Minibinder variants against a nuclear transport factor 2 family protein

The target is a nuclear transport factor 2 family protein with the sequence: MLAVLFAAIAIDGSAPPPQDTSPRPPSATASQAFDPAAVRAIEAAAYDYVDGQLEGDTARVARVLHPDLAKRAVRSRPDPDEVLGLRRMSRDELVDLTRQGALKTPREKWDRSVRVLDVAGNVAVARVETPWFVDHLNLGRFGDRWVIVNALWYAKPRAN

The starting binder has the sequence: GKAARESKARVKSYSRQVSKLLDEYAKVPPDDDAELERLEKQIDSLLNKINAEARAAHKAGNKKLKDATLRVLDMKEYLTEVAIAKQNQAKQ

Backbone model:
Amino acid sequence: MLAVLFAAIAIDGSAPPPQDTSPRPPSATASQAFDPAAVRAIEAAAYDYVDGQLEGDTARVARVLHPDLAKRAVRSRPDPDEVLGLRRMSRDELVDLTRQGALKTPREKWDRSVRVLDVAGNVAVARVETPWFVDHLNLGRFGDRWVIVNALWYAKPRAN
Amino acid sequence: GKAARESKARVKSYSRQVSKLLDEYAKVPPDDDAELERLEKQIDSLLNKINAEARAAHKAGNKKLKDATLRVLDMKEYLTEVAIAKQNQAKQ
């Protein structure tokens, strides 16, 4: 089944979408209900977030993060207490880590993807994956900009 | 009080030791799995000690100490995960 059932509906308003022959069960809400312009803007914000970290571009990361960003992970250490087991990172901490090059990665090893999972009015859900982490992003639209408000993530374990 | 100051001192010491081990870890050849695992276990032991201090502060109702301790733990855990990810990437 073509992953883009509505090939006549351009996702990019400047060009027809390429045909996708990947076999995949369709999601009734993921591909057919969303405004293509919103999907493109959300994808762009998610790519600024992940690619900005991978290249060490603080301005790129900062412009797509809400000042009150809640970036969190569930702590995998033994027996996490519900209160103690949520790791936190602020927007400023993430931007500073980006400035320090914490995730800076050679371009050929990026191997990352973005998927918009839902758009509902002025809120959205996107999934970002790299070889070393998965982020579930919540975005909000403020004026004509989509910005990341929450990120819930985990770090992938070391390969043996 | 005295107990809170002693806990802060222990956390600071554990945090410095984690940082030193992370510096060593970054220098290990990516295919030296035994040394990588050895340092990971030492780092994990120190992170567990910081977590125990946060748990004790929480149990004692000392929210300020608990939050300060978790801030240290959260950053050191993140840096540890980044260091591991970089070694995984370099191994390929």
């Amino acid at each position: 089944m073509l992953a883009v059932l509505f090939a006549a509906i351009a996702i990019d308003g400047s060009a027809p979408p390429p045909q996708d022959t990947s076999p995949r069960p369709p999601s009734a809400t993921a591909s057919q209900a969303f405004d293509p312009a919103a999907v493109r803007a959300i994808e762009a914000a998610a790519y600024d977030y992940v690619d900005g970290q991978l290249e060490g571009d603080t301005a790129r990361v900062a412009r797509v993060l809400h000042p009150d960003l809640a970036k969190r992970a569930v702590r995998s250490r033994p027996d996490p207490d519900e209160v103690l087991g949520l790791r936190r990172m602020s927007r400023d901490e993430l931007v500073d880590l980006t400035r320090q090059g914490a995730l800076k990665t050679p371009r050929e090893k990026w191997d990352r993807s973005v998927r918009v999972l839902d758009v509902a009015g002025n809120v959205a859900v996107a999934r970002v994956e790299t070889p070393w982490f998965v982020d579930h992003l919540n975005l909000g639209r403020f004026g004509d900009r989509w910005v990341i408000v929450n990120a819930l993530w985990y770090a992938k374990p070391r390969a043996n | 009080g005295k107990a809170a100051r002693e806990s802060k001192a222990r956390v600071k010491s554990y945090s410095r030791q984690v940082s030193k081990l992370l510096d060593e870890y970054a220098k290990v050849p990516p295919d030296d799995d035994a040394e990588l695992e050895r340092l990971e276990k030492q780092i994990d032991s120190l992170l567990n000690k910081i977590n125990a201090e946060a748990r004790a502060a929480h149990k004692a109702g000392n929210k300020k100490l608990k939050d300060a301790t978790l801030r240290v733990l959260d950053m050191k855990e993140y840096l540890t995960e980044v260091a591991i990810a970089k070694q995984n990437q370099a191994k390929q």

All structures and effects described here are computed predictions, untested by experiment.

Lys66→Tyr/Leu70→Lys/Asp74→Glu, in the binder's third helix, is predicted to be strongly unfavorable for binding. Binder residue 74 trades its salt bridge with target Arg75 for one with target Arg88, while binder Lys70 hydrogen-bonds to the backbone of target Val83 but brings a positive charge near that same Arg88. Repulsion or the lost bridge may be responsible. The starting binder remains the template, the best design so far, on which each mutant is built.

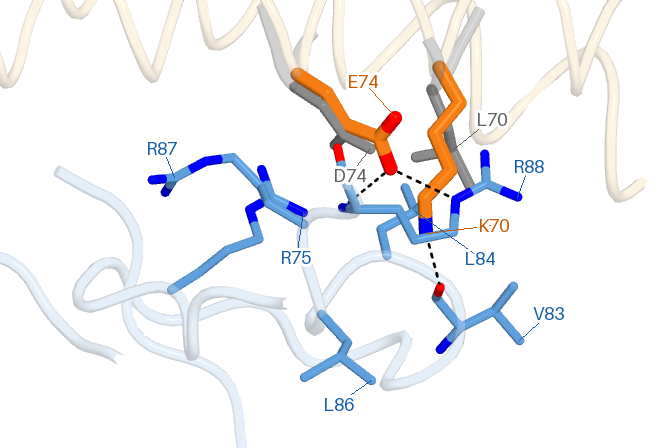
Asp74→Glu and Leu70→Lys near target Arg75, Val83 and Arg88, with old side chains gray, new ones orange and target residues blue. Dashes in these pictures mark polar contacts in a single prediction; a bond that most other predictions lack is treated as absent in the text.

The Asn48→Thr mutant is expected to show binding on par with the template, which is retained. This second-helix position loses its hydrogen bond to target Arg77, apparently at little cost, perhaps because binder Asp44, Leu47 and Glu77 still hold that arginine.

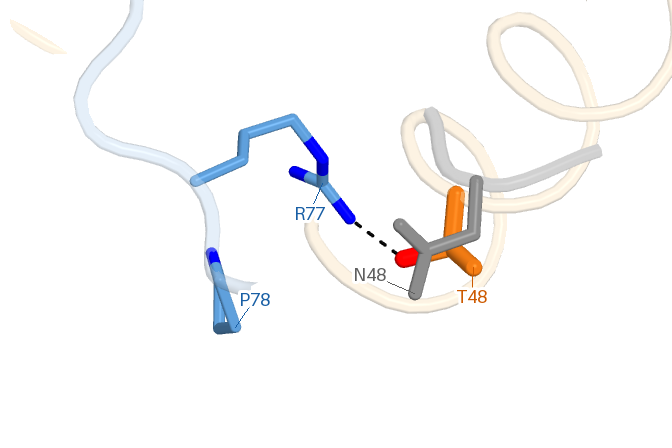
Asn48→Thr beside target Arg77 and Pro78.

Once Asn88→Phe is introduced, the binder is predicted to bind far more loosely. Binder Asn88 rests against target Arg158 near the end of the third helix. A bulky ring may suit this polar site poorly, but the mutant cannot be placed reliably on the target, and it is set aside.

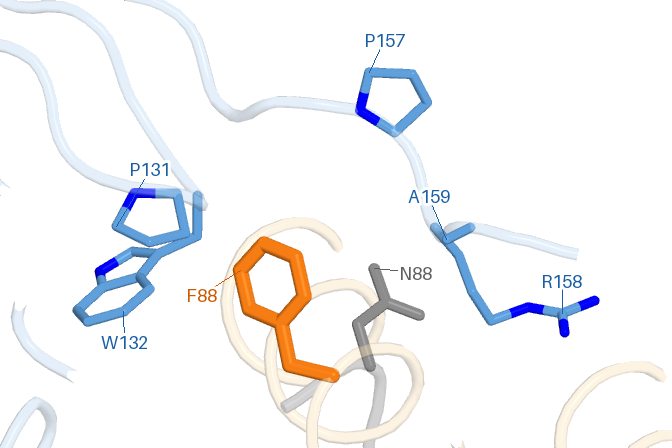
Asn88→Phe, overlaid on the template's pose, near target Trp132 and Arg158.

Modelled binding to the target, given Asp33→Thr/Glu37→Asp/Leu70→Met, drops sharply. In the template, Asp33 grazes target Arg158, Glu37 has no lasting partner, and Leu70 only brushes target Arg75 and Leu84. Such marginal contacts do not explain the loss, and the rejected mutant yields no dependable complex to inspect.

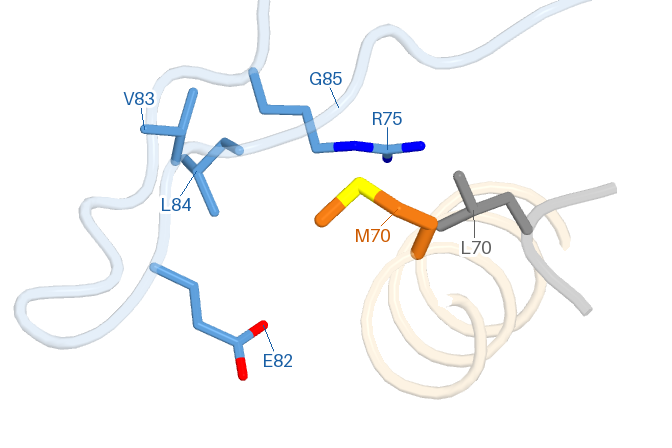
Leu70→Met near target Arg75, Val83 and Leu84.

Leu47→Phe/Arg55→Lys/Ala85→Leu is computed to be highly unfavorable for binding and is not kept. The original binder residues lie against target Arg77, Leu84 and Trp132, respectively. Three contact sites change together and the mutant's placement is uncertain, so no single replacement can be blamed.

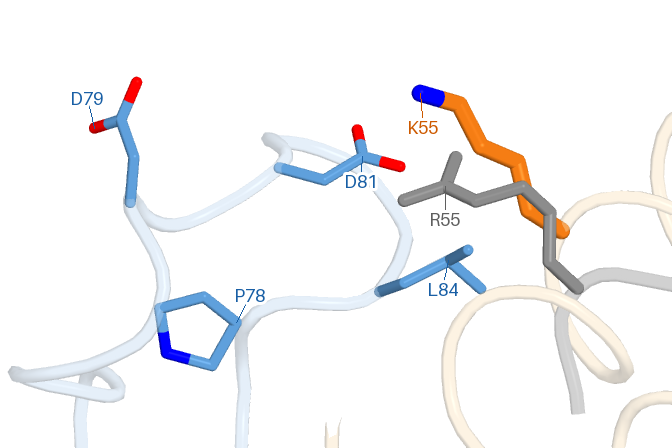
Arg55→Lys near target Asp79, Asp81 and Leu84.

The Glu81→Asp mutant is expected to show much weaker binding than the template. Binder Glu81, in the third helix, forms a salt bridge with target Arg87 and touches target Ala155. Aspartate keeps the charge but is one methylene shorter, which suggests that reach matters, although no well-defined complex is available to confirm it. Glutamate stays.

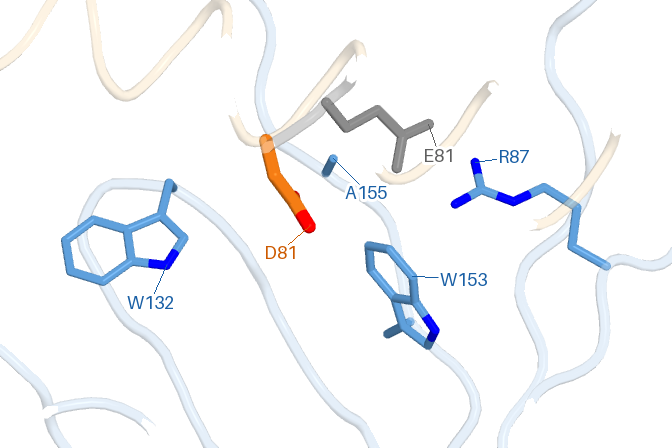
Glu81→Asp, overlaid on the template's pose, near target Arg87, Trp153 and Ala155.

With Ala85→Ile in place, the binder is predicted to bind more tightly. In the third helix, alanine meets only target Trp132, whereas isoleucine also reaches target Phe133. The larger hydrophobic side chain probably covers this aromatic patch better. This mutant becomes the template.

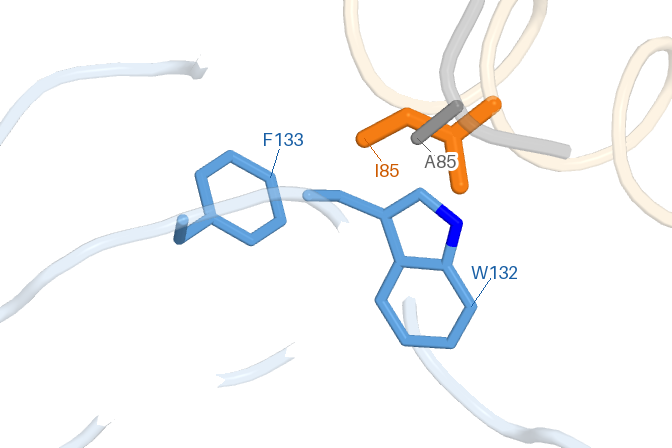
Ala85→Ile beside target Trp132 and Phe133.

Predicted binding, given His58→Phe/Asp67→Glu/Lys86→Ile, falls steeply. Binder residue 58 still touches target Val83, and binder Glu67 gains a salt bridge with target Arg88. However, isoleucine cannot reproduce the hydrogen bonds from binder Lys86 to the backbone of target Gly101 and Ala102. That loss is a plausible cause, though not tested alone, and the template stands.

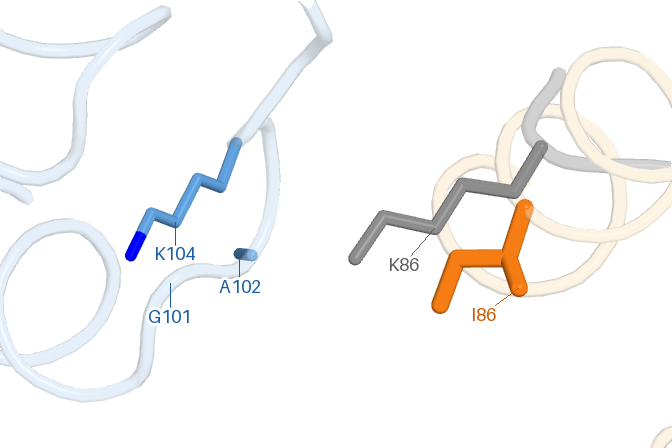
Lys86→Ile near target Gly101, Ala102 and Lys104.

Val82→Gly is predicted to be favorable for binding. Valine, in the third helix, sits against target Leu103, which glycine hardly reaches. Elsewhere, binder Asn51 gains a hydrogen bond to the backbone of target Pro78, and binder Arg55 a salt bridge with target Asp81. Glycine usually destabilizes a helix, but removing bulk here may let the binder settle better against the target. The replacement joins Ile85 in the template.

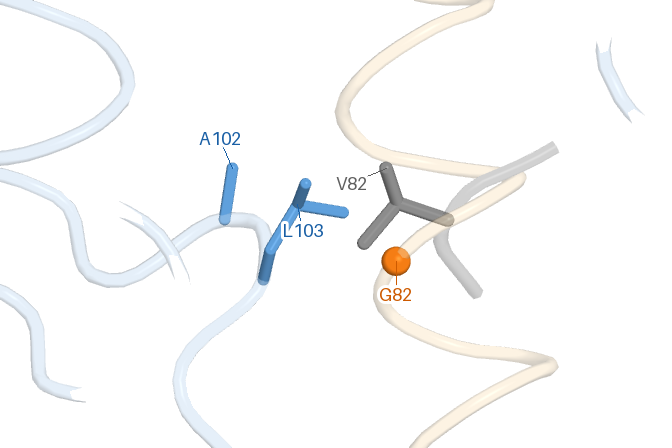
Val82→Gly beside target Ala102 and Leu103.

The Tyr78→Met mutant is expected to bind much more weakly than the template. Binder Tyr78, midway along the third helix, hydrogen-bonds to target Gln53 and nestles among target Lys71, Met89, Leu94, Leu97, Ala102, Leu103 and Trp153. Of these, methionine retains only Met89, Leu97 and Trp153. Lacking both ring and hydroxyl, it presumably underfills the pocket, and tyrosine is kept.

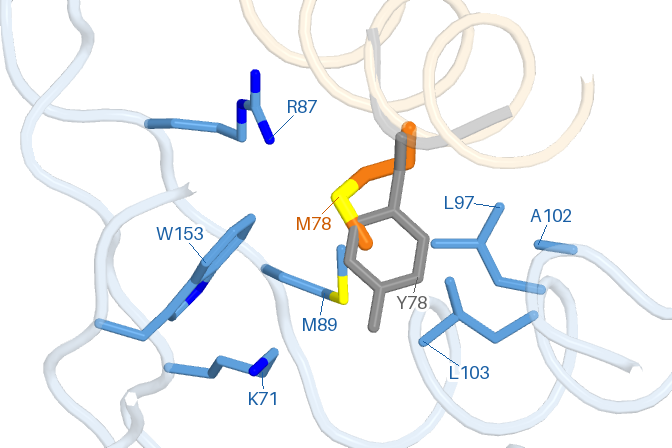
Tyr78→Met among target Met89, Leu97, Leu103 and Trp153.

Once Asn48→Ala is made, the binder is modelled as binding more loosely, and the mutant is dropped. As with threonine, the hydrogen bond to target Arg77 disappears, but now binder Asp44 also loses its salt bridge to that arginine, and binder Leu47 and Asn51 their packing against it. This wider loosening may explain the difference, although the two replacements are made on different templates.

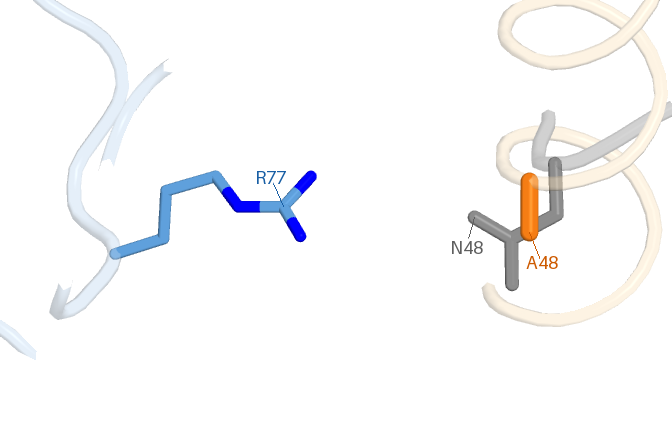
Asn48→Ala beside target Arg77.

Computed binding, given Arg55→Ser/Tyr78→Phe/Gly82→Val, drops far below that of the template, which is unchanged. Binder residue 55 gives up salt bridges with target Asp79 and Asp81. Binder Phe78 keeps part of the pocket packing but cannot hydrogen-bond to target Gln53, and binder Val82 again meets target Leu103. Each may contribute, though only valine has been compared separately and found less favorable.

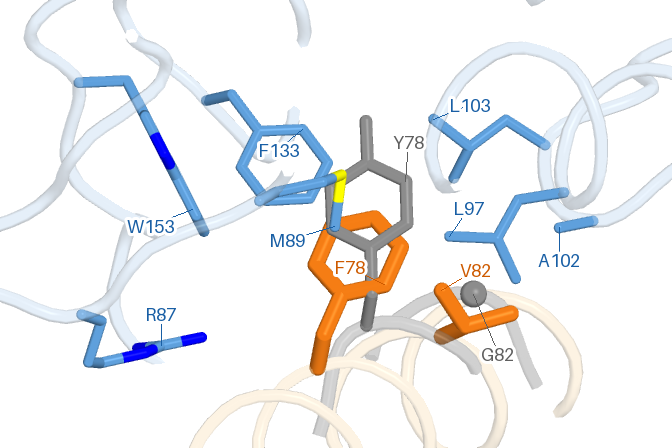
Tyr78→Phe and Gly82→Val near target Met89, Leu97, Leu103 and Trp153.

Arg71→Pro is predicted to be very unfavorable for binding and is discarded. Binder Arg71 only skims target Glu93, so little direct contact is at stake. Proline, which lacks a backbone amide hydrogen, probably distorts the third helix, and this could explain why the distant binder residues Leu47 and Asn51 let go of target Arg77.

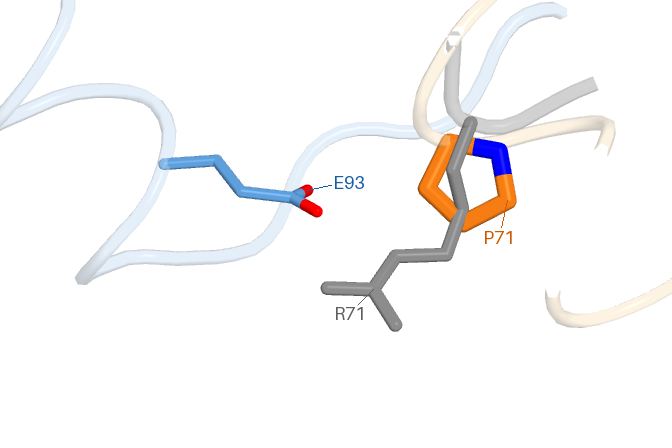
Arg71→Pro near target Glu93.

The Ala54→Phe/Gly82→Val/Lys86→Val mutant is expected to show weaker binding than the template and is not carried forward. Binder Phe54 touches target Val83 as well as Leu84, but binder Val86 loses lysine's contacts with the target's Gly101 backbone and Lys104. Together with the bulk restored at binder position 82, this may outweigh the added packing.

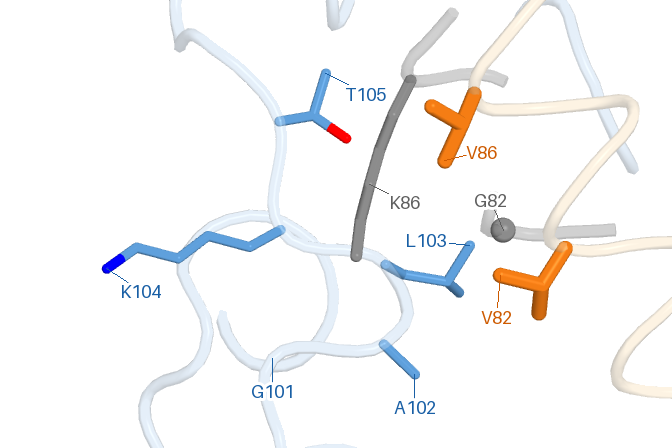
Lys86→Val and Gly82→Val near target Gly101, Ala102, Leu103 and Lys104.

With Arg55→Ile/Asn88→Glu/Gln89→Leu introduced, the binder is predicted to bind more tightly. Binder Ile55 keeps contact with target Leu84 while forfeiting the bridges to target Asp79 and Asp81. Binder Glu88 turns a glancing contact with target Arg158 into a salt bridge, and binder Leu89 lies against target Thr105, Lys109 and Trp132, as glutamine does. The new charge pair and more hydrophobic packing may both help, but their shares cannot be separated. All three replacements enter the template.

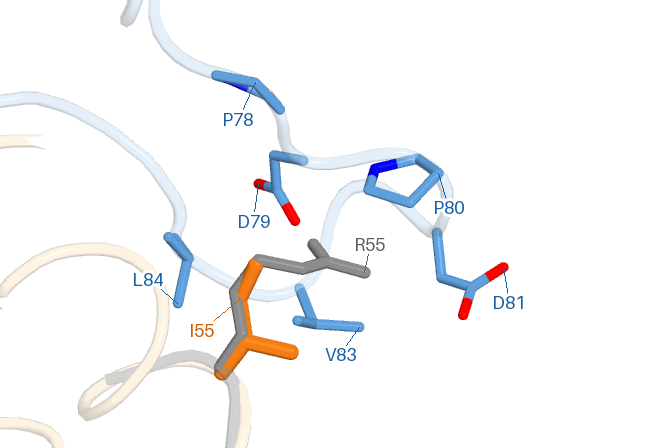
Arg55→Ile near target Asp79, Asp81 and Leu84.

Modelled binding, given Arg71→Tyr, stays level. This third-helix position exchanges a salt bridge with target Glu93 for packing against the same residue, and binder Met75 gains contact with target Met89. The changes seem to offset one another, and arginine is retained.

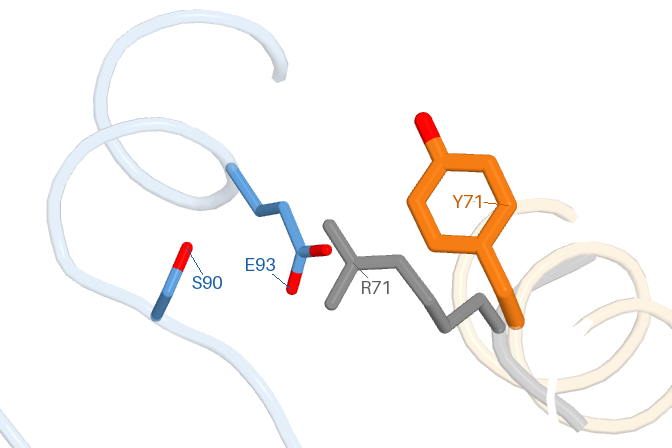
Arg71→Tyr beside target Ser90 and Glu93.

Asp44→Glu is predicted to be neutral for binding. Either acid forms the salt bridge from the second helix to target Arg77, whose flexible side chain probably accommodates the extra length. The template keeps aspartate.

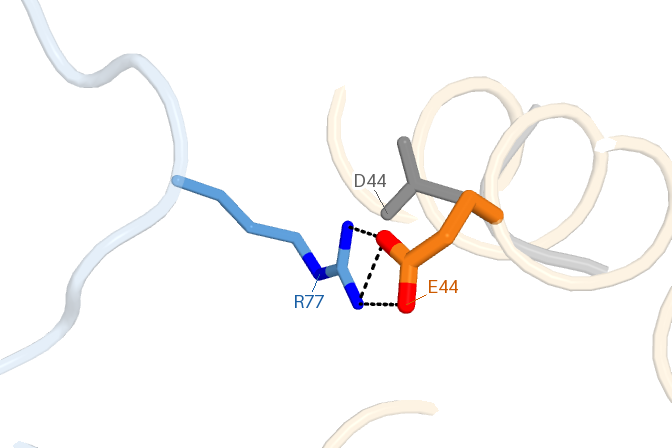
Asp44→Glu beside target Arg77.

The best design overall carries Arg55→Ile/Val82→Gly/Ala85→Ile/Asn88→Glu/Gln89→Leu and is predicted to bind far better than the starting binder, with a confidently modelled interface. Its sequence is: GKAARESKARVKSYSRQVSKLLDEYAKVPPDDDAELERLEKQIDSLLNKINAEAIAAHKAGNKKLKDATLRVLDMKEYLTEGAIIKQELAKQ

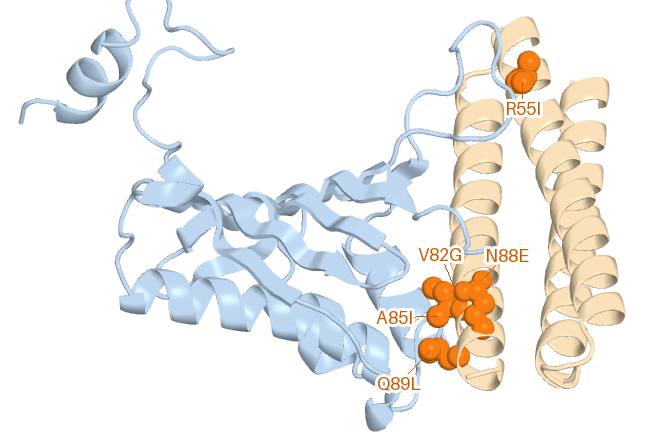
The whole final complex, with the target pale blue, the binder pale orange and side chains that differ from the start as orange spheres.

The predictions favor a binder whose third helix carries most of the interface. Its Tyr78 fills the pocket around target Met89, Leu97 and Trp153 and offers a hydroxyl to target Gln53. Further along the binder, glycine is preferred to valine at position 82, and isoleucine to alanine at position 85, against target Trp132. Aliphatic side chains at binder positions 55 and 89 are favored, at least together with Glu88.

The favored binder also meets the target's arginines with acids: its Asp74 pairs with target Arg75, its Asp44 and Glu77 with target Arg77, its Glu77 and Glu81 with target Arg87, and its Glu40 and Glu88 with target Arg158. On the binder, the predictions argue against shortening Glu81 and against alanine at 48, proline at 71, methionine at 78 or phenylalanine at 88. Less certainly, since the evidence comes from combined replacements, they favor keeping binder Lys86 for its hydrogen bond to the target backbone and avoiding a positive charge at binder position 70.